# Side-chain changes in a minibinder against a Desulfovibrionaceae transglutaminase

The site on this Desulfovibrionaceae transglutaminase posed a mixed chemical problem. Its strands presented nonpolar side chains next to backbone groups able to form hydrogen bonds, with lysines and arginines close by. A binder had to cover the greasy surface without leaving polar groups cut off from both water and partners.

Target sequence: MLFKPPPIKKSAPKPRKRVAASKGPLKDTKGNIRLFRTIELKGKNKTLARWKRIVDKMAVHKQLYLSNSLPTSGKNQQKRWKQFKSTVVSKSRMQQLRKVNTYFNNWPYRLDKENWGKQEYWASPPEFVKKSGDCEDYAIAKYYALRELGLSASSMRIVALMDNIRRLGHAVLVVYLNGDAWVLDNQTKLVLSHSKFSHYVPQFSVNETNRWAHIPVKKNQPASKPKK

Starting binder, 80 residues: MKRREAFIRFLDEMYKMLSKVIGDEDQIRQILEIMKDDADTDEELLRQNFEFLKEFFRENGMPESEIRELEREFEELIRQ

The predicted pose of the binder on its target:
Amino acid sequence: MLFKPPPIKKSAPKPRKRVAASKGPLKDTKGNIRLFRTIELKGKNKTLARWKRIVDKMAVHKQLYLSNSLPTSGKNQQKRWKQFKSTVVSKSRMQQLRKVNTYFNNWPYRLDKENWGKQEYWASPPEFVKKSGDCEDYAIAKYYALRELGLSASSMRIVALMDNIRRLGHAVLVVYLNGDAWVLDNQTKLVLSHSKFSHYVPQFSVNETNRWAHIPVKKNQPASKPKK
Amino acid sequence: MKRREAFIRFLDEMYKMLSKVIGDEDQIRQILEIMKDDADTDEELLRQNFEFLKEFFRENGMPESEIRELEREFEELIRQ
């Protein structure tokens, strides 16, 4: 059985033009993380209607997989999730990141390949059409899974980006932990520092309360020493 | 000057300066959308974001005279 996450589900879109990758430092002069080496502007999360709709829905449902109103295949996923969660709840945060990344990269992909996961996806046509060629479903699922494990919204972001190698839009979950920003990506089992992804150019990021614009730095400059 | 006029001038100057260093129009649009929202709802965040933008312009080689002109437009906006 292949462990690879599902490839791009988008209908064969033409490759997008590459954007300038940020070449700036990983941290600002105050020691704050510059995610993917970009400067960030913080705004309120009221202008992204599709993300707001998910946030509003999840505020009502409380949990991703525990609703009794789910179809029969959803009940099986709910049982799998409960069992999985019990095995990771006592593990370190880094271990939880790795296991959550693997869980969603493997299990949703096999369900889609096996059968009727596409029918459940189709049973919500706006979600199916929007998500068939988009990777944000994995990032959203991992976000709410980690929320159920007790991570705060303030420590996480869903990042929409350009993959300059594949020349396609992509989305990942980023988790701030232990002084770094860790990337949960459906294209790899590894949970790596954002510093390892020089080909990812963020366009915006969101969590439950905020959105950010990301500005690449075109020139490499050494970071100024922090004031004492 | 009216706040709306000051805001339009500030955004026009911001767009012009961002276009010198950013090639992606979608990124520029998102930056401007955040600044617009902040101006209506949260002056502290607007000021913080403007400080980050000035840092960005310096790191990308924008002359201080241009940054200072943008500062004047920003202060006029805030004064309204």

All structures and binding outcomes here were predicted computationally, and none was measured in an experiment.

In the starting model, binder Ile31, Ile34 and Met35 on helix 2 and Leu53 on helix 3 gathered around target Leu41. Binder Phe56 lay against target Ile39, Ile215 and Val217. Binder Glu33 paired with target Arg211, and binder Glu55 and Glu59 with target Arg34. Each variant was made from the current lead, initially this design, and compared with it. All changes were in the binder.

## Glutamate 59 to tryptophan

Changing glutamate 59 to tryptophan sharply lowered predicted affinity. Glu59, on helix 3, had formed a salt bridge with target Arg34, whereas the variant could not be placed reliably on the target. Lost charge pairing, the bulk of the indole ring or both may have been responsible. The change was dropped.

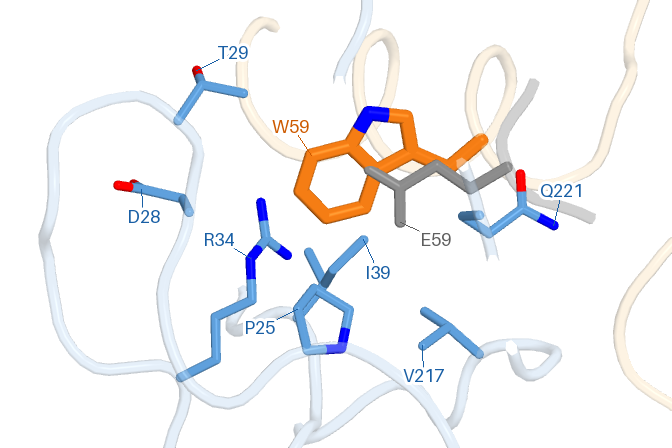
Glutamate 59 to tryptophan, with the old side chain in gray, the new one in orange and target residues, including Asp28, Arg34 and Val217, in blue. The close-ups each come from a single predicted structure, whose polar contacts are dashed; the description keeps to bonds found in a majority of the models.

## Asparagine 60 to phenylalanine

With asparagine 60 changed to phenylalanine, binding was predicted to be compromised. The amide of Asn60, on helix 3, had hydrogen-bonded to the backbone of target Lys218. A phenyl ring has no polar group to offer there, a plausible cost, although the variant gave no dependable pose to inspect. The starting design remained the current lead.

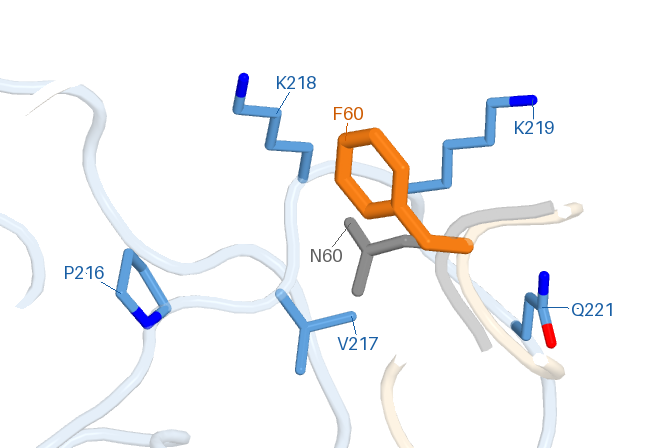
Asparagine 60 to phenylalanine near target Pro216, Val217 and Lys218, with the variant laid onto the earlier design's pose.

## Aspartate 37 to threonine

As far as predicted binding went, aspartate 37 to threonine was about neutral. Asp37, on helix 2, had only grazed target Lys44, and threonine made similarly faint contact with target Thr47. Neither side chain seemed to contribute much in this pose, and aspartate was retained.

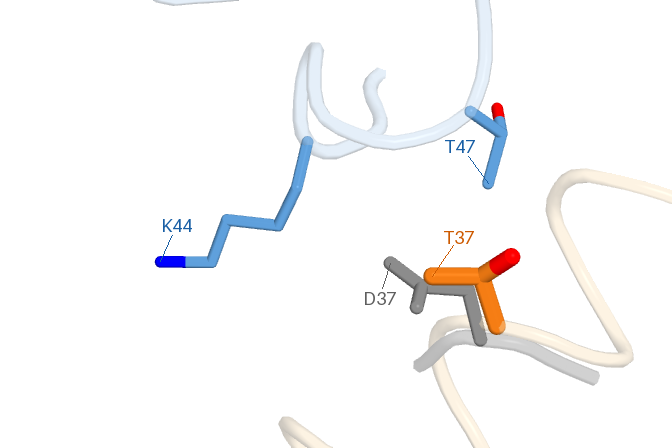
Aspartate 37 to threonine beside target Lys44 and Thr47.

## Asparagine 60 to tyrosine

Swapping asparagine 60 to tyrosine gave a stronger predicted binder. The hydrogen bond to the backbone of target Lys218 gave way to a light touch on that residue, and binder Phe56 lost contact with target Val217. These contacts did not explain the gain. Since phenylalanine had fared worse, the hydroxyl probably mattered, perhaps by making a ring more compatible with polar surroundings. This variant became the current lead.

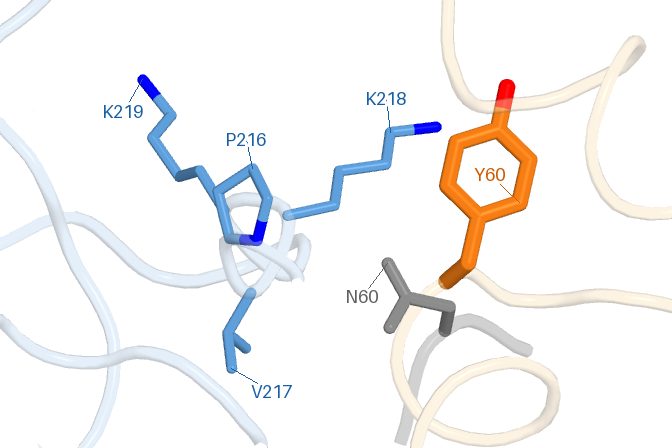
Asparagine 60 to tyrosine alongside target Pro216 through Lys219.

## Isoleucine 31 to lysine, methionine 35 to serine and glutamate 55 to tyrosine

Together, isoleucine 31 to lysine, methionine 35 to serine and glutamate 55 to tyrosine greatly lowered computed affinity. Binder Ile31 had rested against target Leu41 and Ile215, Met35 had also met Leu41, and Glu55 had paired with target Arg34. No trustworthy pose emerged for the variant. Placing a charge on a nonpolar patch, shrinking its neighbour and removing a salt bridge could each have hurt, but their effects could not be separated. None was kept.

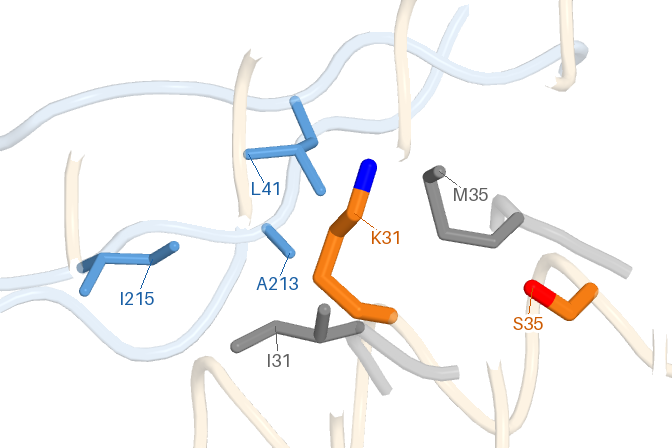
Isoleucine 31 to lysine and methionine 35 to serine near target Leu41, Ala213 and Ile215, with the variant laid onto the earlier design's pose.

## Glutamine 30 to asparagine

When glutamine 30 was changed to asparagine, modelled binding was essentially untouched. Gln30, on helix 2, had lain against target Phe204. The shorter amide met target Phe3 instead, and binder Glu33 lost its salt bridge with target Arg211. One aromatic contact may have roughly replaced the other in this pose. The current lead kept glutamine.

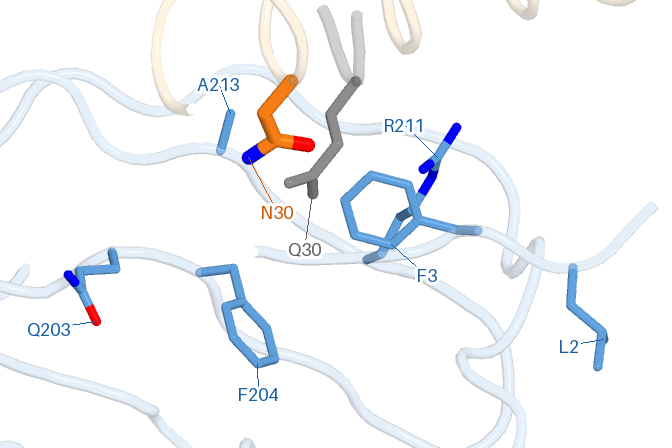
Glutamine 30 to asparagine among target residues including Phe3, Phe204 and Arg211.

## Glutamine 27 to phenylalanine

For predicted binding, glutamine 27 to phenylalanine was detrimental. Gln27, on helix 2, had hydrogen-bonded to the backbone of target His214, while the ring lay against target Pro216 in a shifted pose. Binder Ser19 and Val21 gained hydrogen bonds to target Lys218, but binder Ile34 left target Leu41 and Gly43, and binder Glu33 parted from target Arg211. The glutamine had probably helped to position the helix, and it stayed.

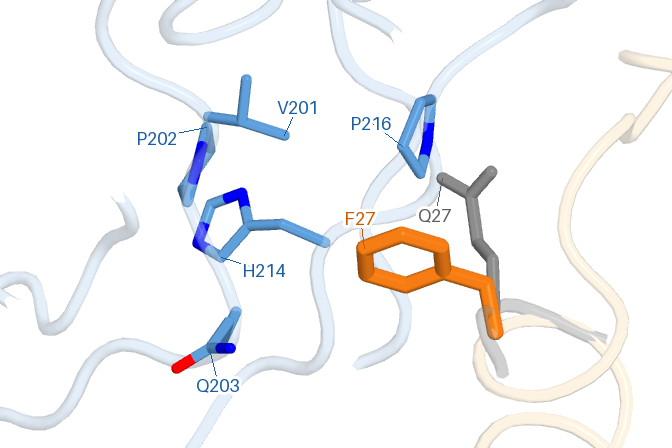
Glutamine 27 to phenylalanine near target Pro202, His214 and Pro216, with the old binder laid onto the new pose.

## Aspartate 42 to glycine

Changing aspartate 42 to glycine left a weaker binder in the prediction. From a binder loop, Asp42 had leaned on target Lys44 and formed a salt bridge with it. Glycine made no lasting contact, and binder Glu33 again lost target Arg211, although binder Gln27 gained contact with target Pro216. The missing charge and a floppier loop were both plausible causes. The change was discarded.

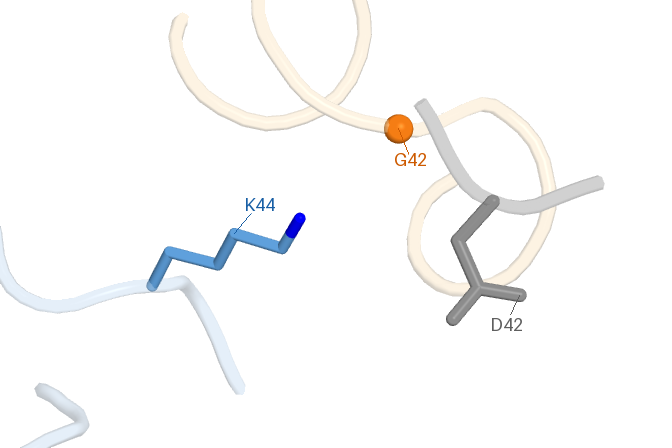
Aspartate 42 to glycine next to target Lys44.

## Methionine 35 to tyrosine, aspartate 37 to asparagine and aspartate 38 to serine

The combination of methionine 35 to tyrosine, aspartate 37 to asparagine and aspartate 38 to serine cut predicted affinity severely. On helix 2 of the current lead, Met35 touched target Leu41, Asp37 met target Lys46 and paired with target Arg211, and Asp38 brushed target Lys42 and Gly43. The variant had no reliable placement. Crowding at Leu41 or loss of negative charge beside a basic surface might have explained this, but no single change could be blamed. All were dropped.

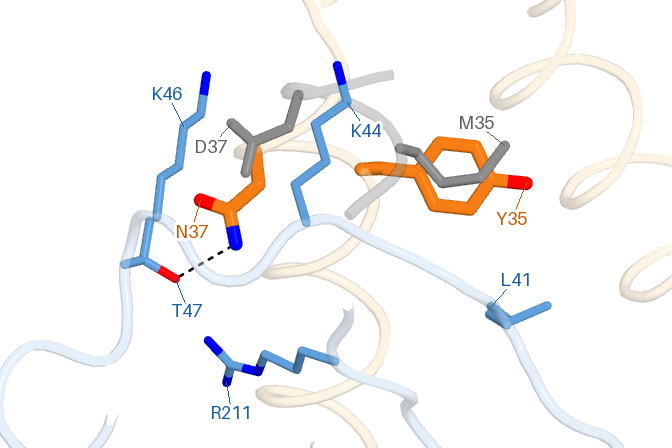
Aspartate 37 to asparagine and methionine 35 to tyrosine, with target residues including Leu41, Lys46 and Arg211.

## Aspartate 26 to glutamate

With aspartate 26 changed to glutamate, binding was predicted to improve. Asp26, on helix 2, had no consistent target partner, whereas glutamate, longer by a methylene, reached target Gln203. The pose shifted, and binder Ile22, Asp24 and Gln27 gained contacts with target Pro216, Val19 and Gln203, respectively.

In exchange, binder Leu45 left target Lys42, and binder Glu55 and Glu59 lost their salt bridges with target Arg34. The closer fit around the start of helix 2 apparently outweighed these losses. This variant, carrying Glu26 and Tyr60, became the current lead.

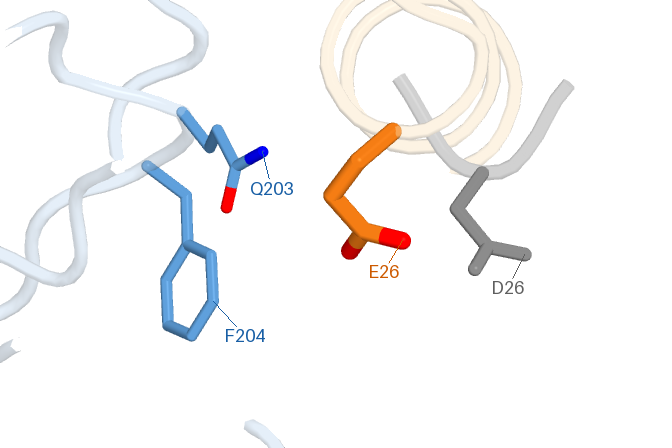
Aspartate 26 to glutamate beside target Gln203 and Phe204.

## Valine 21 to aspartate

In terms of modelled binding, valine 21 to aspartate was harmful. Val21, on helix 1, had no persistent target contact in the current lead, and aspartate formed a salt bridge with target Lys218. Other contacts returned, including binder Glu55 with target Arg34, while binder Phe52 lost target Leu41. The contacts did not readily explain the decline, though aspartate's poor helix propensity may have contributed. Valine was retained.

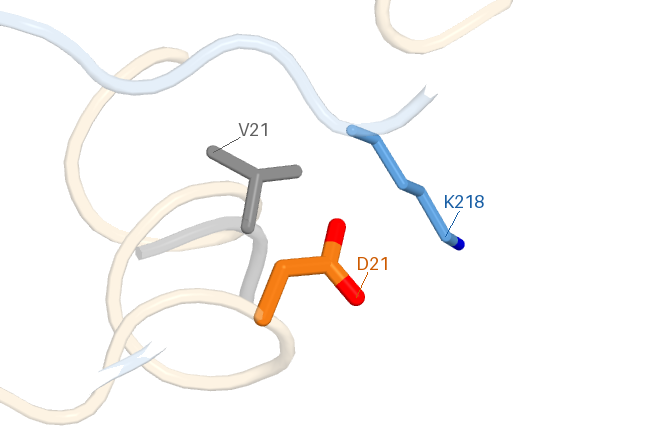
Valine 21 to aspartate next to target Lys218.

## Glutamine 30 to asparagine, with Glu26 present

Swapping glutamine 30 to asparagine in this background produced a weaker predicted binder. Gln30 now lay against target Phe204 and Ala213 and hydrogen-bonded to target Arg211. Asparagine bonded to the backbone of target Gln203 instead. The pose moved, restoring salt bridges to target Arg34 but breaking the packing of binder Glu26 and Gln27 against Gln203. A previously neutral change had probably become costly because glutamine was doing more in this pose. It was not adopted.

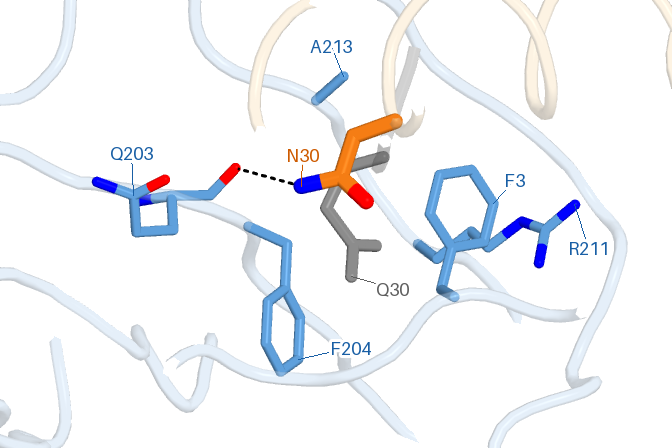
Glutamine 30 to asparagine amid target residues including Gln203, Phe204, Arg211 and Ala213.

## Glutamate 26 to leucine

Changing glutamate 26 to leucine reduced predicted affinity. Leucine still touched target Gln203, but the pose shifted and binder Tyr60 lost the hydrogen bonds it made in the current lead to the backbone of target Pro216 and Lys218. With aspartate and leucine both inferior to glutamate, the position seemed to favor reach combined with a charged or polar tip. Glutamate stayed.

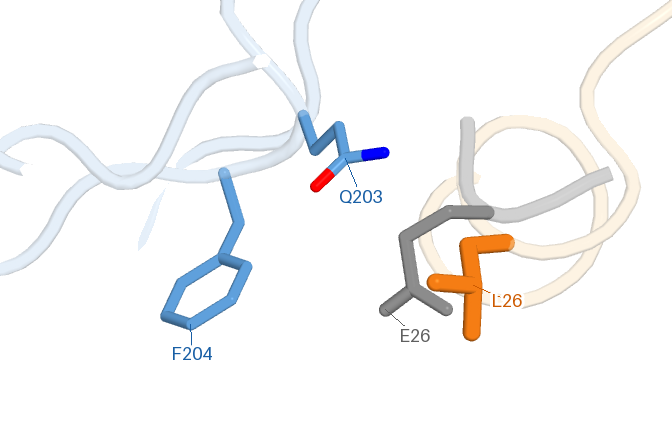
Glutamate 26 to leucine beside target Gln203 and Phe204.

## Isoleucine 22 to leucine

Once isoleucine 22 was changed to leucine, binding was expected to suffer. Both isomers contacted target Pro216 from the loop after helix 1. However, binder Gln30 lost target Ala213, and binder Tyr60 lost its hydrogen bonds to the target backbone. Moving the side-chain branch may have disturbed the fit enough to affect these other residues. The current lead was unchanged.

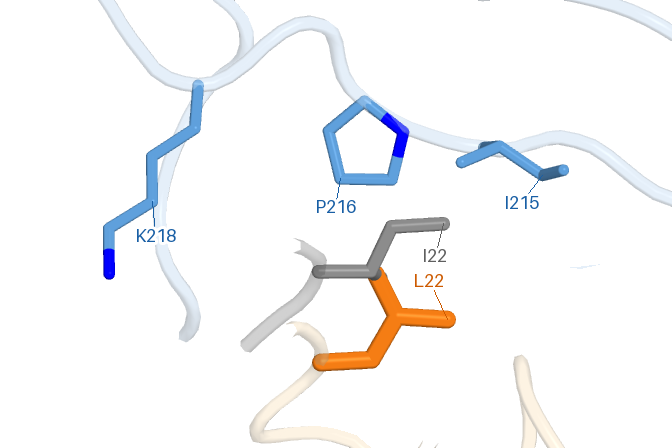
Isoleucine 22 to leucine near target Ile215, Pro216 and Lys218.

## Glutamine 27 to methionine

As far as computed binding went, glutamine 27 to methionine was unfavorable. In the current lead, Gln27 hydrogen-bonded to the backbone of target Pro202 and touched target Gln203 and Pro216. Methionine settled against target Ile215 and Pro216 in a shifted pose, and binder Asp24 lost target Val19 and Gln203. As with phenylalanine, nonpolar contact seemed a poor substitute for an amide that could bond to the target backbone. Glutamine was kept.

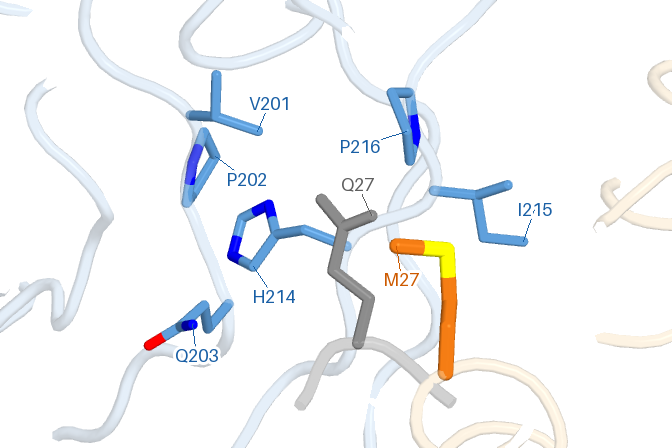
Glutamine 27 to methionine, with target residues including Pro202, Gln203, Ile215 and Pro216.

## Isoleucine 31 to valine, aspartate 38 to threonine and phenylalanine 52 to lysine

With isoleucine 31 to valine, aspartate 38 to threonine and phenylalanine 52 to lysine, the design ended up a stronger predicted binder. Val31 kept contact with target Ile215 but gave up target Leu41. Thr38 skimmed target Lys42 and Gly43, where aspartate had made no stable contact. On helix 3, Phe52 had touched target Ile39, Leu41 and Ile215, and lysine retained only Ile39.

Elsewhere, binder Met35, Leu45 and Glu55 regained target Leu41, Lys42 and Arg34, respectively, while binder Tyr60 lost its hydrogen bonds to the target backbone. Less bulk in the centre may have let neighbouring residues settle closer, but the gain could not be assigned to any one change. All three passed into the current lead.

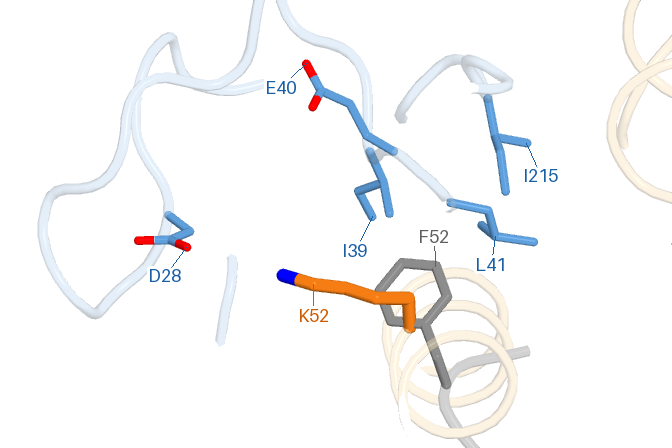
Phenylalanine 52 to lysine among target residues including Asp28, Ile39, Leu41 and Ile215.

## Isoleucine 34 to valine

Changing isoleucine 34 to valine left predicted affinity about the same. Ile34, on helix 2, had spanned target Leu41 through Gly43 and Arg211 through Ala213. Valine retained Leu41, Lys42 and Ala213, while binder Met35 lost target Leu41 and binder Lys52 lost target Ile39. The smaller branched residue apparently preserved enough of the packing, but it brought no advantage and isoleucine stayed.

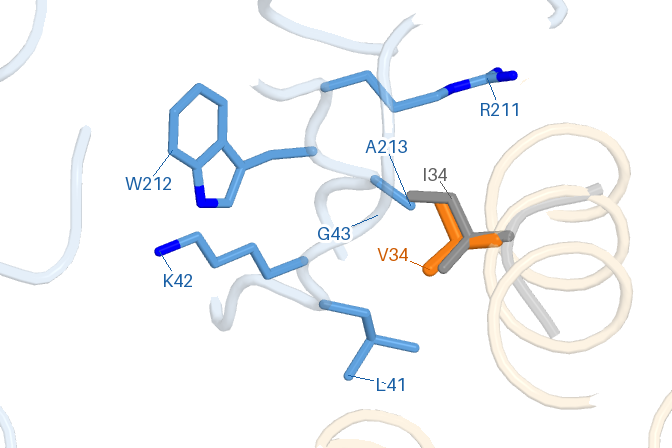
Isoleucine 34 to valine, with target Leu41 through Gly43 and Arg211 through Ala213.

## The resulting design

The best design combined aspartate 26 to glutamate, isoleucine 31 to valine, aspartate 38 to threonine, phenylalanine 52 to lysine and asparagine 60 to tyrosine. It was predicted to bind far better than the starting design, and its interface was modelled with confidence.

Final sequence: MKRREAFIRFLDEMYKMLSKVIGDEEQIRQVLEIMKDTADTDEELLRQNFEKLKEFFREYGMPESEIRELEREFEELIRQ

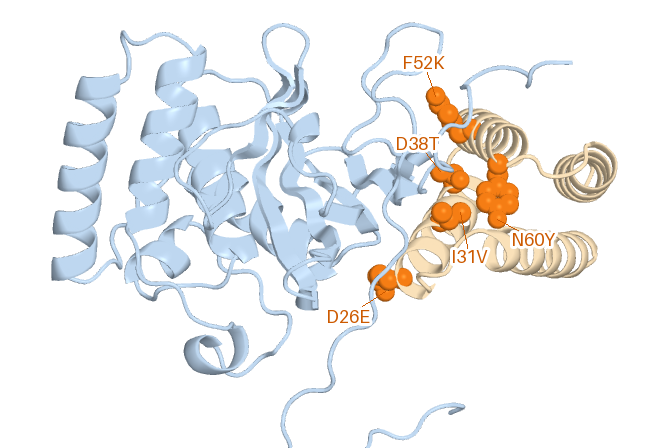
The whole final complex, with the target in pale blue, the binder in pale orange and side chains that differ from the start as orange spheres.

## What the predictions favored against this target

The predictions favored a nonpolar centre, with binder Val31, Ile34, Met35 and Phe56 covering target Ile39, Leu41, Ala213 and Ile215. Branched aliphatic residues suited positions 31 and 34, and isoleucine did better than leucine at loop position 22.

Beside that centre, they favored long polar side chains on helix 2: glutamate at 26 to reach target Gln203, glutamine at 27 to bond to the target backbone, and glutamine at 30 against target Phe204 and Arg211. Tyrosine was the best residue tried at binder position 60. Acidic residues complemented the basic rim, with binder Glu33 at target Arg211, binder Asp42 at target Lys44, and binder Glu55 and Glu59 at target Arg34, although some of these pairs came and went with the pose.

The changes to avoid, by these predictions, were nonpolar replacements at binder positions 26 and 27, phenylalanine at 60, glycine at 42, tryptophan at 59 and aspartate at 21, despite its new salt bridge. The combinations that put lysine at 31 and serine at 35, or tyrosine at 35, while also removing acidic residues were strongly disfavored.